Recognition of a mixed polar and nonpolar site on an Hpt domain

A surface that mingles carboxylates with hydrocarbon poses a double problem: a partner must cover the nonpolar groups without stranding the charged ones away from water. A largely helical site on an Hpt domain-containing protein from Desulfovibrionaceae presented this problem to an 83-residue minibinder. All structures and binding outcomes described here came from computation, not from measurement.

Target sequence: MTINKHKQPDHFDLESAMVRFAQDYELLDEAIAIFKEEAPKHLTAIKRCLGQNKFTEASTHAHTLKSECAAVGAAKAQAISSTMEKTTAAGNFKQALDILPELEQRVAEAVMTLPESTEFMVKPPTSLFQK

Starting binder sequence: DDDFDFDAAIRELREAIREFKRDIERGRVDREDLREFIRYVRREFRRLARFARNEEEFREARDFLFFFIIVFFDPDDDDFFRR

Predicted complex (target, then binder):
């Protein structure tokens, strides 16, 4: 019953993302904004490519989505994007359709949950202390 | 200061990103170099956004930042902080 103590990301790994952005929270904020705009487009492109049997193109979009997820610490969406990339590269249409709902869910969760501002991760909240 | 060449700035920045990524792959980059490069990219993105004269140029500035993110944070190619 102690297996739940493992530090698996149940949510987003913004601390690792901030390290990758060298503590530049303003640039991470821009990356998050871009992710929220672009990730749904790549998800839609994957679905379109699957409907057209363009598996190499679907795999390219899944690779891009994986990179977008990695940049902002969306670890669960990143993992499913990686699986989609491999699945579509292999031309496995049925498996791609099987994993598509979870990919949609994890991307939607990331879009809804990622903050618009990450300044709090760098600057402590001194306003609480001040007043 | 009179004529900001938006297209030239984008081309130079894309090349700078590619060269910096090659430097990482060759083991020539430490954490301070990475910090300085990240600040440079943010500064140049802000400059592109400031000088954008219309929707297309503004979108090109965002496309540049998107390019940086995809190239620089590809988990398959480079994990400077993971090694």
């Amino acid at each position: 019953m102690t297996i739940n103590k493992h530090k698996q990301p149940d949510h987003f790994d913004l601390e690792s993302a901030m390290v990758r952005f060298a503590q530049d929270y303003e640039l991470l904020d821009e990356a998050i904004a871009i992710f929220k705009e672009e990730a749904p487009k790549h998800l839609t492109a994957i679905k379109r490519c699957l409907g057209q049997n363009k598996f190499t193109e679907a795999s390219t979009h899944a690779h891009t989505l994986k990179s977008e997820c990695a940049a902002v610490g969306a670890a669960k969406a990143q993992a499913i994007s990686s699986t989609m990339e491999k699945t579509t590269a292999a031309g496995n249409f049925k498996q791609a359709l099987d994993i598509l709902p979870e990919l949609e869910q994890r991307v939607a969760e990331a879009v809804m949950t990622l903050p618009e501002s990450t300044e709090f991760m760098v600057k402590p909240p001194t306003s609480l202390f001040q007043k | 200061d009179d004529d900001f060449d938006f297209d030239a700035a984008i081309r130079e920045l894309r090349e700078a990103i590619r060269e910096f990524k090659r430097d990482i792959e060759r083991g020539r980059v430490d954490r301070e170099d990475l910090r300085e490069f990240i600040r440079y990219v943010r500064r140049e993105f802000r400059r592109l956004a400031r000088f954008a004269r219309n929707e297309e140029e503004f979108r090109e500035a965002r496309d540049f930042l998107f390019f940086f993110i995809i190239v620089f944070f590809d988990p398959d190619d480079d994990d400077f902080f993971r090694r």

In the starting model, the binder's second helix directed Arg42 and Arg46 toward the target's Asp24, Glu26 and Glu30. Its third helix laid Leu65, Phe66, Ile69 and Phe73 across the target's Phe21, Leu27, Ala31, Ile34 and Ala71. Each new design was made from, and compared with, the best one so far, called the template.

R35K/R62K/F66P/I69L was predicted to be severely damaging. In the starting binder, Arg35 had grazed target Ala22, Arg62 had paired with target Glu37, and Phe66 and Ile69 had covered target Ile34 and Ala31. The variant had no reliable placement on the target. Proline lacks the amide hydrogen that a helix needs, making it a plausible but unproven culprit.

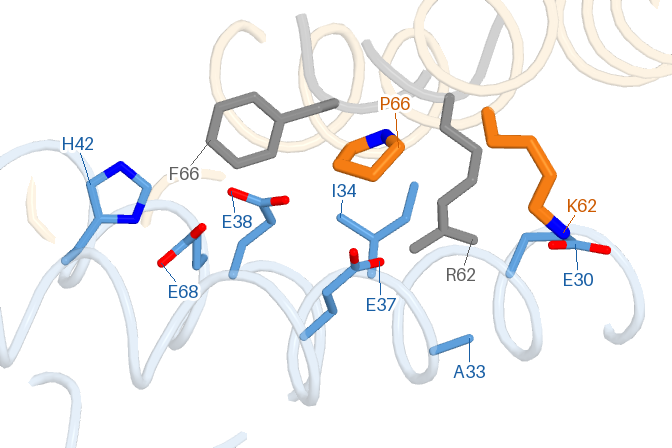
F66P and R62K near target Ile34, Glu37 and Glu38, with the variant laid onto the earlier pose, old side chains gray, new ones orange and target residues blue. In every panel, a dashed line is a polar contact in that particular model; the text follows the consensus of the predictions, so the two can differ.

E19Q/R62K/I70V/D74P also gave a large predicted loss, with no dependable model of the complex. Binder Glu19 had made no lasting contact, but Ile70 had rested on target Ser67, and Asp74 had hydrogen-bonded to target His63. Proline could not supply that bond, and lysine at 62 offered fewer hydrogen-bond donors than arginine. Either might have mattered.

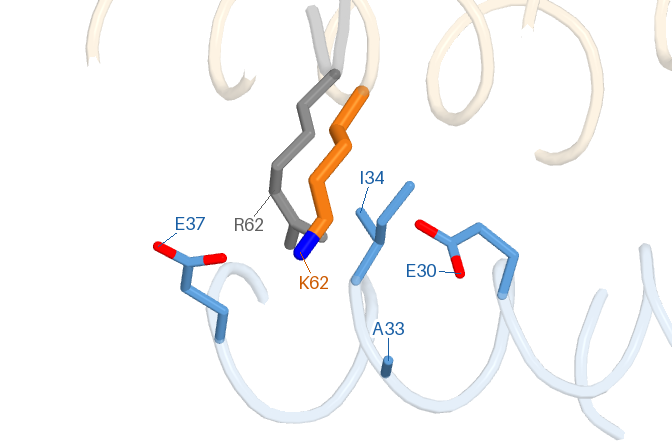
R62K beside target Glu30, Ile34 and Glu37.

R39Y/I70V was predicted to strengthen binding greatly and became the template. Binder Tyr39, like the arginine before it, only brushed target Asp24. Val70 lay lightly against target Thr64, Ser67 and Glu68, where isoleucine had pressed on Ser67. Elsewhere, binder Val41 and Phe68 reached target Leu27, and binder Ile69 reached target Ile34. The shorter side chain may have let the helices settle closer, although the two replacements were not separated.

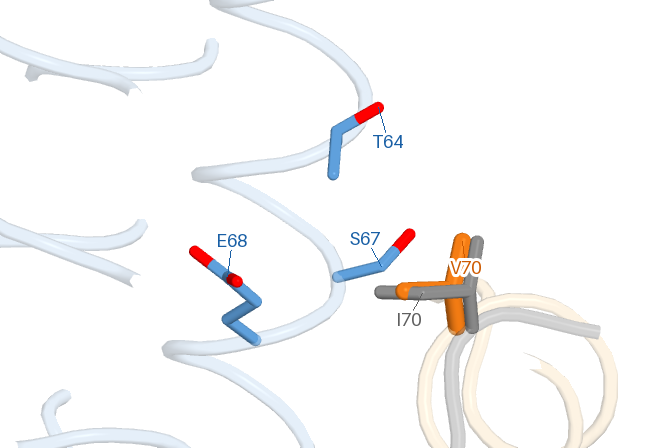
I70V beside target Thr64, Ser67 and Glu68.

A large predicted loss followed F73L/F81R. Binder Phe73 had nestled among target Arg20, Phe21 and Ala71, and binder Phe81 had leaned on the same Arg20. No convincing bound arrangement remained. Aromatic faces suit the flat guanidinium group of arginine, and this design removed both rings while potentially bringing a like charge near it.

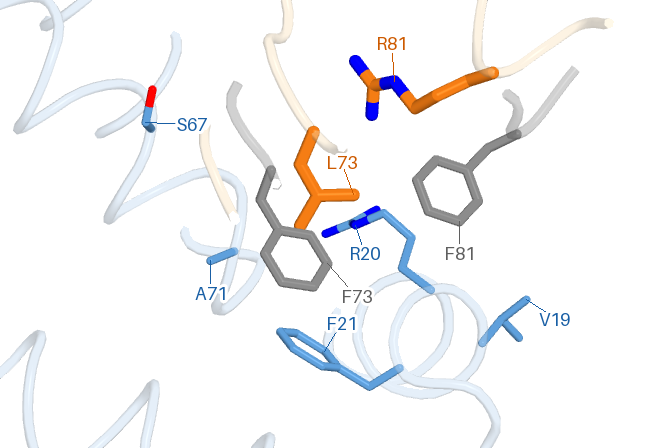
F73L and F81R near target Arg20, Phe21 and Ala71.

V70A/F73A was predicted to be very harmful, and the binder could not be placed with confidence. Its Val70 had touched the target only lightly around Ser67, whereas Phe73 had spanned target Phe21 and Ala71. Cutting both back to methyl groups probably left too little nonpolar surface to bury.

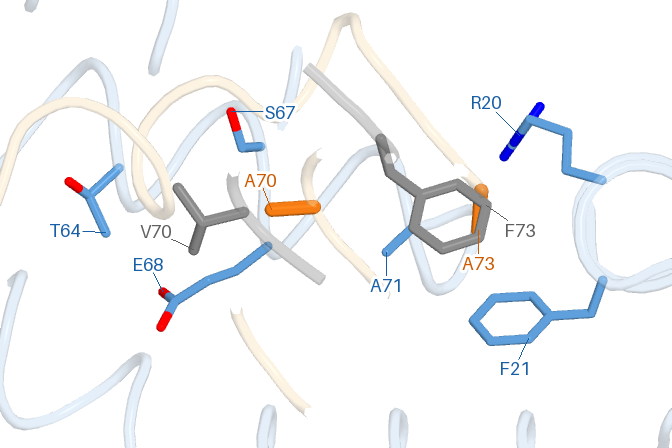
F73A and V70A near target Phe21, Ser67 and Ala71, with the variant laid onto the earlier pose.

F66Y/F73Y was predicted to weaken binding sharply. Binder Phe66 had lain against target Ile34, Glu38, His42, Thr64 and Glu68, with Phe73 over target Phe21. Although both rings were retained, no trustworthy pose emerged. A buried hydroxyl needs both room and a hydrogen-bond partner, and one or both tyrosines may have lacked them.

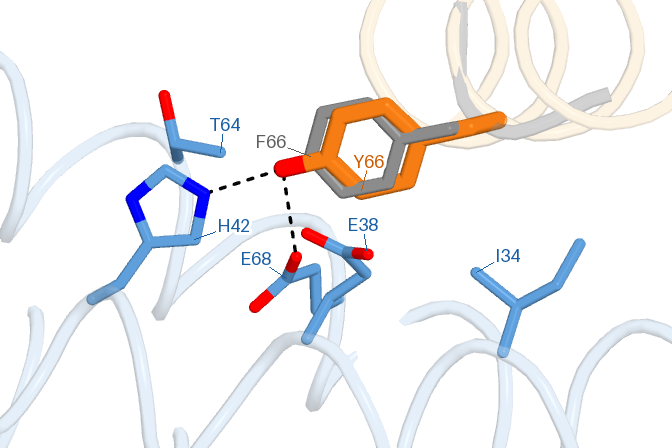
F66Y among target Ile34, Glu38, His42 and Glu68.

R46N/P75M produced a predicted loss, though a less severe one. Binder Arg46 had formed salt bridges with target Glu26 and Glu30, which the short, neutral asparagine did not maintain. Pro75 had rested on target Lys66, Ser67 and Ala70, whereas methionine merely grazed target Arg20. Binder Phe73 gained contact with target Ser67 and Ala70, but binder Asp76 lost its bridge to target Lys66. Relief of a repulsion between Asp76 and target Glu85 apparently did not compensate.

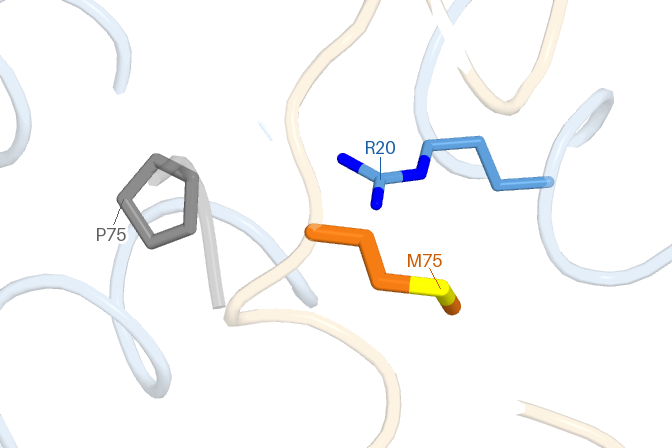
P75M near target Arg20, with the old binder laid onto the new pose.

Y39D/R42V/R62K/P75S was predicted to be highly damaging and yielded no credible complex. Binder Arg42 had bridged target Asp24 and Glu26, and Arg62 had bridged target Glu37 and Glu38. The design removed the first charge, reshaped the second and put a carboxylate where Tyr39 had skimmed Asp24. Poorer charge matching was a likely cause, though the binder also gave up the proline that had touched target Ala70.

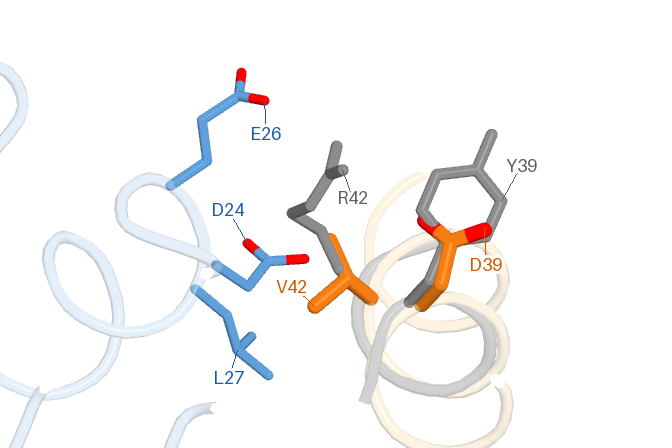
R42V and Y39D near target Asp24, Glu26 and Leu27, with the variant laid onto the earlier pose.

F66I/F81L brought a predicted gain and was carried forward. Binder Ile66 kept the contacts with target Ile34 and Glu38 but shed those with His42, Thr64 and Glu68, and Leu81 only skimmed target Arg20. Binder Ile69 and Pro75 picked up target Glu68 and Gln78, respectively, while binder Arg35 left target Ala22. A compact aliphatic group may have suited the polar surroundings of position 66 better than a bulky ring, but neither replacement could be credited alone.

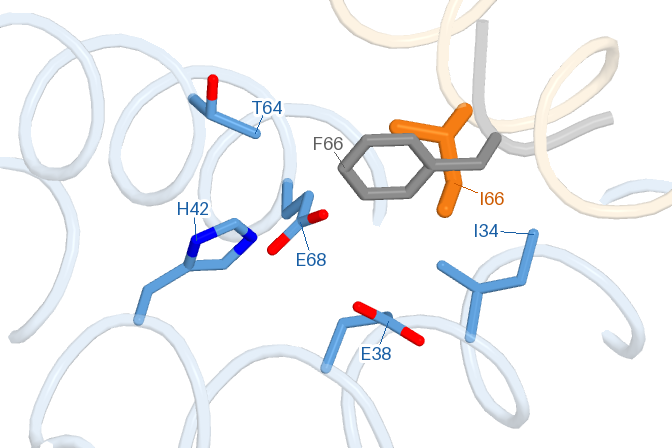
F66I among target Ile34, Glu38, His42 and Glu68.

F6L/D77I was predicted to be strongly harmful. Neither binder position touched the target steadily before or after, so direct contacts did not explain the result. Elsewhere, binder Asp76 lost target Lys66, and Pro75 lost target Ala70 and Gln78, while binder Arg62, Ile69 and Leu81 gained packing. An indirect effect on the fold or the loop was possible.

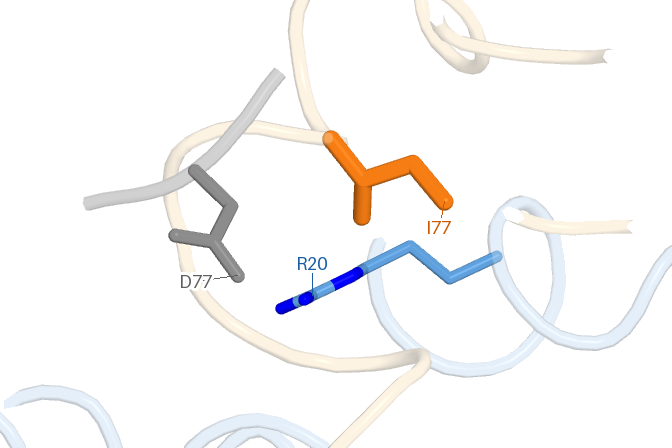
D77I and target Arg20, with the old binder laid onto the new pose.

L65I/F72L/P75I/L81P was predicted to be advantageous and became the new template. Binder Ile65 retained target Ile34 but gave up Leu27 and Glu30. Unlike its phenylalanine predecessor, which had no steady contact, Leu72 packed against target Phe21. Ile75 abandoned the proline's contacts with target Lys66, Ala70 and Gln78, and both Leu72 and Ile75 made backbone hydrogen bonds to target Arg20. Pro81 no longer touched the target. Binder Phe73 extended to target Ala17 and Ala70, although Val41 and Ile69 lost some packing. Together, the replacements appeared to seat the end of the third helix more firmly.

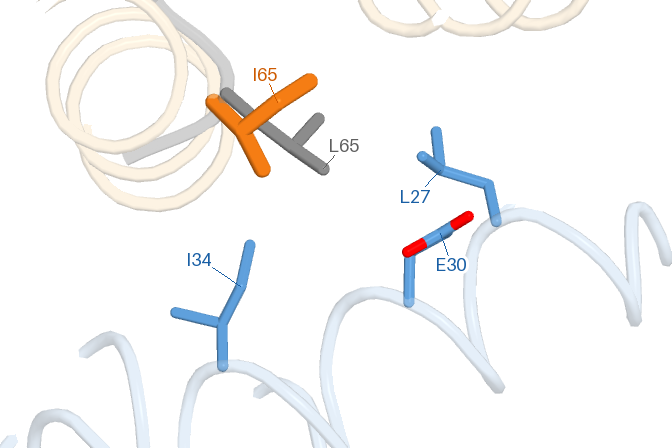
L65I beside target Leu27, Glu30 and Ile34.

With R42E/R46F/F73L/D77E came a large predicted loss and no reliable pose. Binder Arg42 and Arg46 had engaged target Asp24, Glu26 and Glu30, while Phe73 had covered target Phe21 and its neighbors, and Asp77 had by then paired with target Arg20. Charge matching and nonpolar packing probably suffered together.

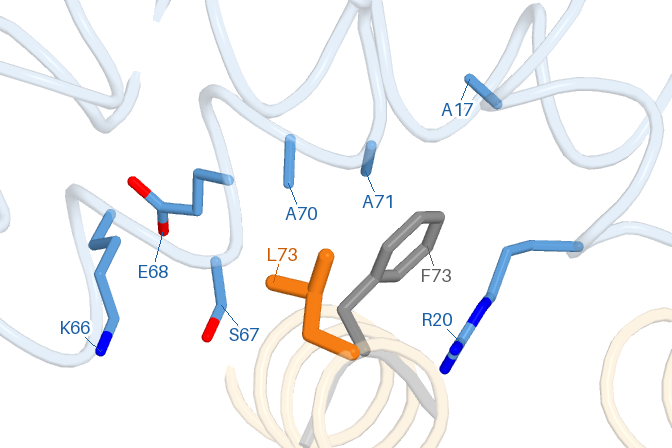
F73L near target Ala17, Arg20, Ala70 and Ala71, with the variant laid onto the earlier pose.

R42N/R46N/F73M/D77E was likewise predicted to weaken binding greatly, again without a dependable complex. The asparagines added no repulsion, but lacked the charge and reach of the binder's arginines, and flexible methionine lacked the flat face that Phe73 had shown to target Phe21. Avoiding a charge clash was apparently not enough.

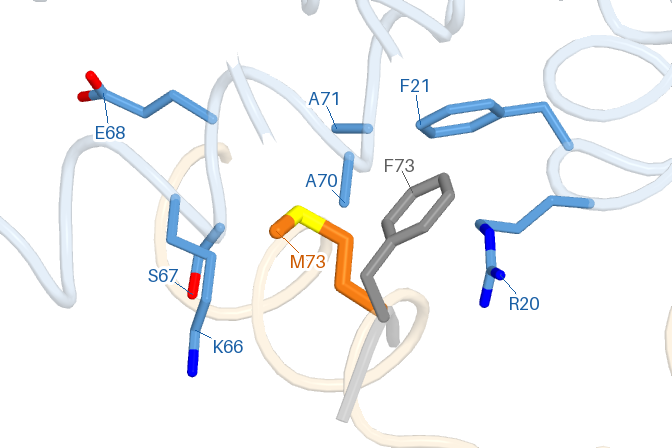
F73M near target Arg20, Phe21 and Ala71.

L34P/R42E was predicted to be very damaging. Binder Glu42 still lay against target Leu27, but now held a negative charge near target Asp24 and Glu26, the former salt-bridge partners of the arginine. Binder Pro34 lost the leucine's contact with target Ala22 and may also have distorted the second helix.

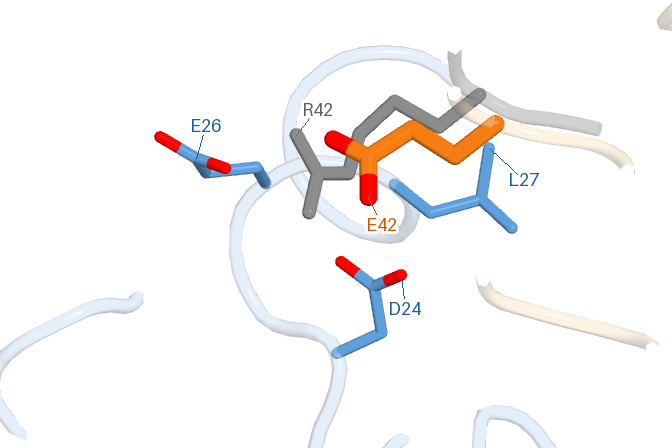
R42E beside target Asp24, Glu26 and Leu27.

R31I/I65R gave a heavy predicted loss. Binder Arg31 had hydrogen-bonded to the backbone of target Val19 and rested on Ala22, whereas isoleucine just brushed Val19. Binder Arg65 traded packing on target Ile34 for a salt bridge with target Glu30. Meanwhile, binder Phe45, Arg46 and Arg62 lost contacts with target Glu30, Glu26 and Ile34, respectively. The new ion pair seemingly could not repay these losses.

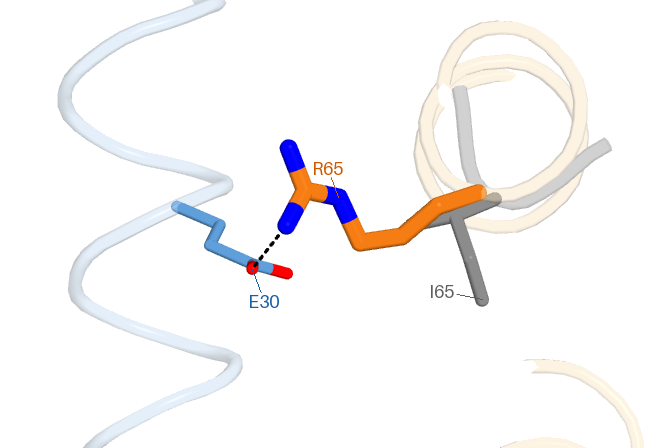
I65R beside target Glu30, with the old binder laid onto the new pose.

L72R/F73Y was predicted to be severely harmful and left the binding geometry uncertain. Binder Leu72 and Phe73 had jointly covered target Phe21. The replacements brought a charge and a hydroxyl to that nonpolar patch, and the new arginine may also have been repelled by target Arg20.

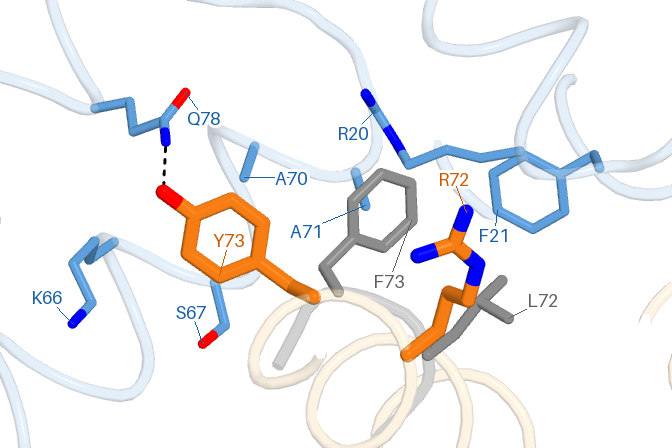
F73Y and L72R near target Arg20, Phe21 and Ala71.

For R35N/V70L the predicted loss was large, and no confident placement was found. In this template, binder Arg35 had rested on target Ala22, and Val70 on target Thr64 and Ser67. Asparagine may have been too short for the first contact, or leucine too bulky for the second.

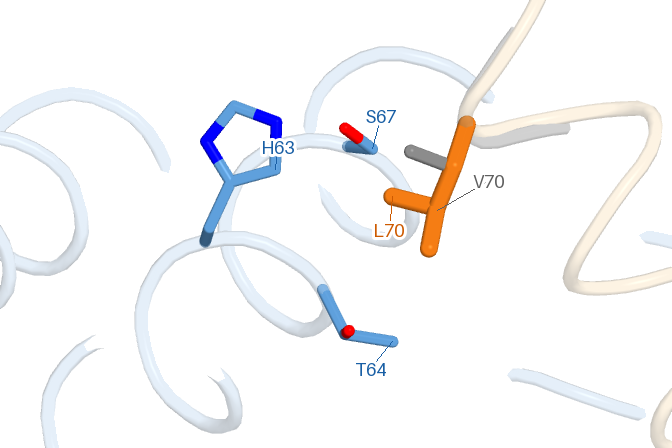
V70L near target His63, Thr64 and Ser67, with the variant laid onto the earlier pose.

F45L/I69V/F80L/R82K was predicted to weaken binding considerably. Binder Phe45 had packed on target Glu30 and Phe80 on target Arg20, but the leucines only grazed Leu27 and Arg20, respectively. Binder position 69 shifted from target Ala31 and Ser67 to Phe21 and Ala71, while position 82 stayed out of contact. The smaller side chains probably thinned the interface collectively.

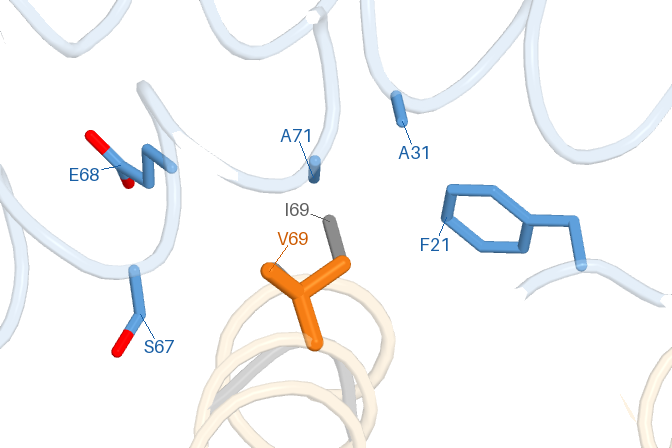
I69V among target Phe21, Ala31, Ser67 and Ala71.

The best design overall thus carried R39Y/L65I/F66I/I70V/F72L/P75I/F81P relative to the start. It had a confidently modelled interface and a large predicted gain in binding.

Final binder sequence: DDDFDFDAAIRELREAIREFKRDIERGRVDREDLREFIYYVRREFRRLARFARNEEEFREARDFIIFFIVVLFDIDDDDFPRR

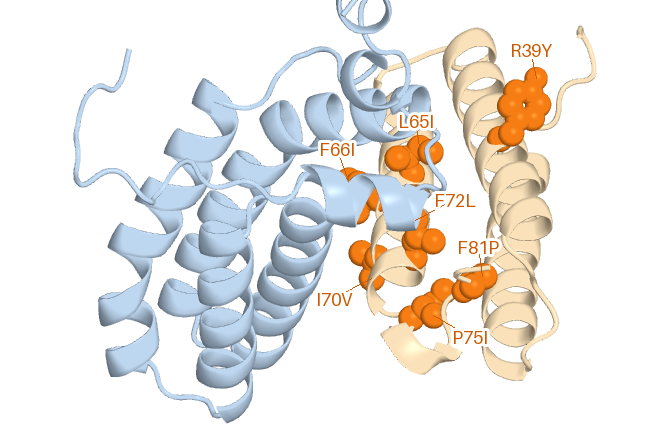
The whole final complex, with the target pale blue, the binder pale orange and side chains that differ from the start shown as orange spheres.

Because replacements always came in groups, the preferences of individual positions remained inferences. The predictions favored a nonpolar center on the binder's third helix: Leu72 and Phe73 over target Phe21, Ile69 on target Ala31, Ile65 and Ile66 on target Ile34, and a compact Val70 against target Thr64 and Ser67. Every design that replaced Phe73, even with tyrosine, lost its reliable pose.

Around that center they favored long, positive side chains, with binder Arg42, Arg46 and Arg62 meeting target Asp24, Glu26, Glu30, Glu37 and Glu38. At the opposite charge, target Arg20 was served by backbone hydrogen bonds at binder positions 72 and 75, the carboxylate of Asp77 and the ring of Phe80. Binder Arg31 and Asp74 added hydrogen bonds to the target's Val19 backbone and His63. The predictions disfavored acidic groups facing the target's carboxylates, charges or hydroxyls in the nonpolar center, loss of the ring at position 73, and new prolines within the binding helices.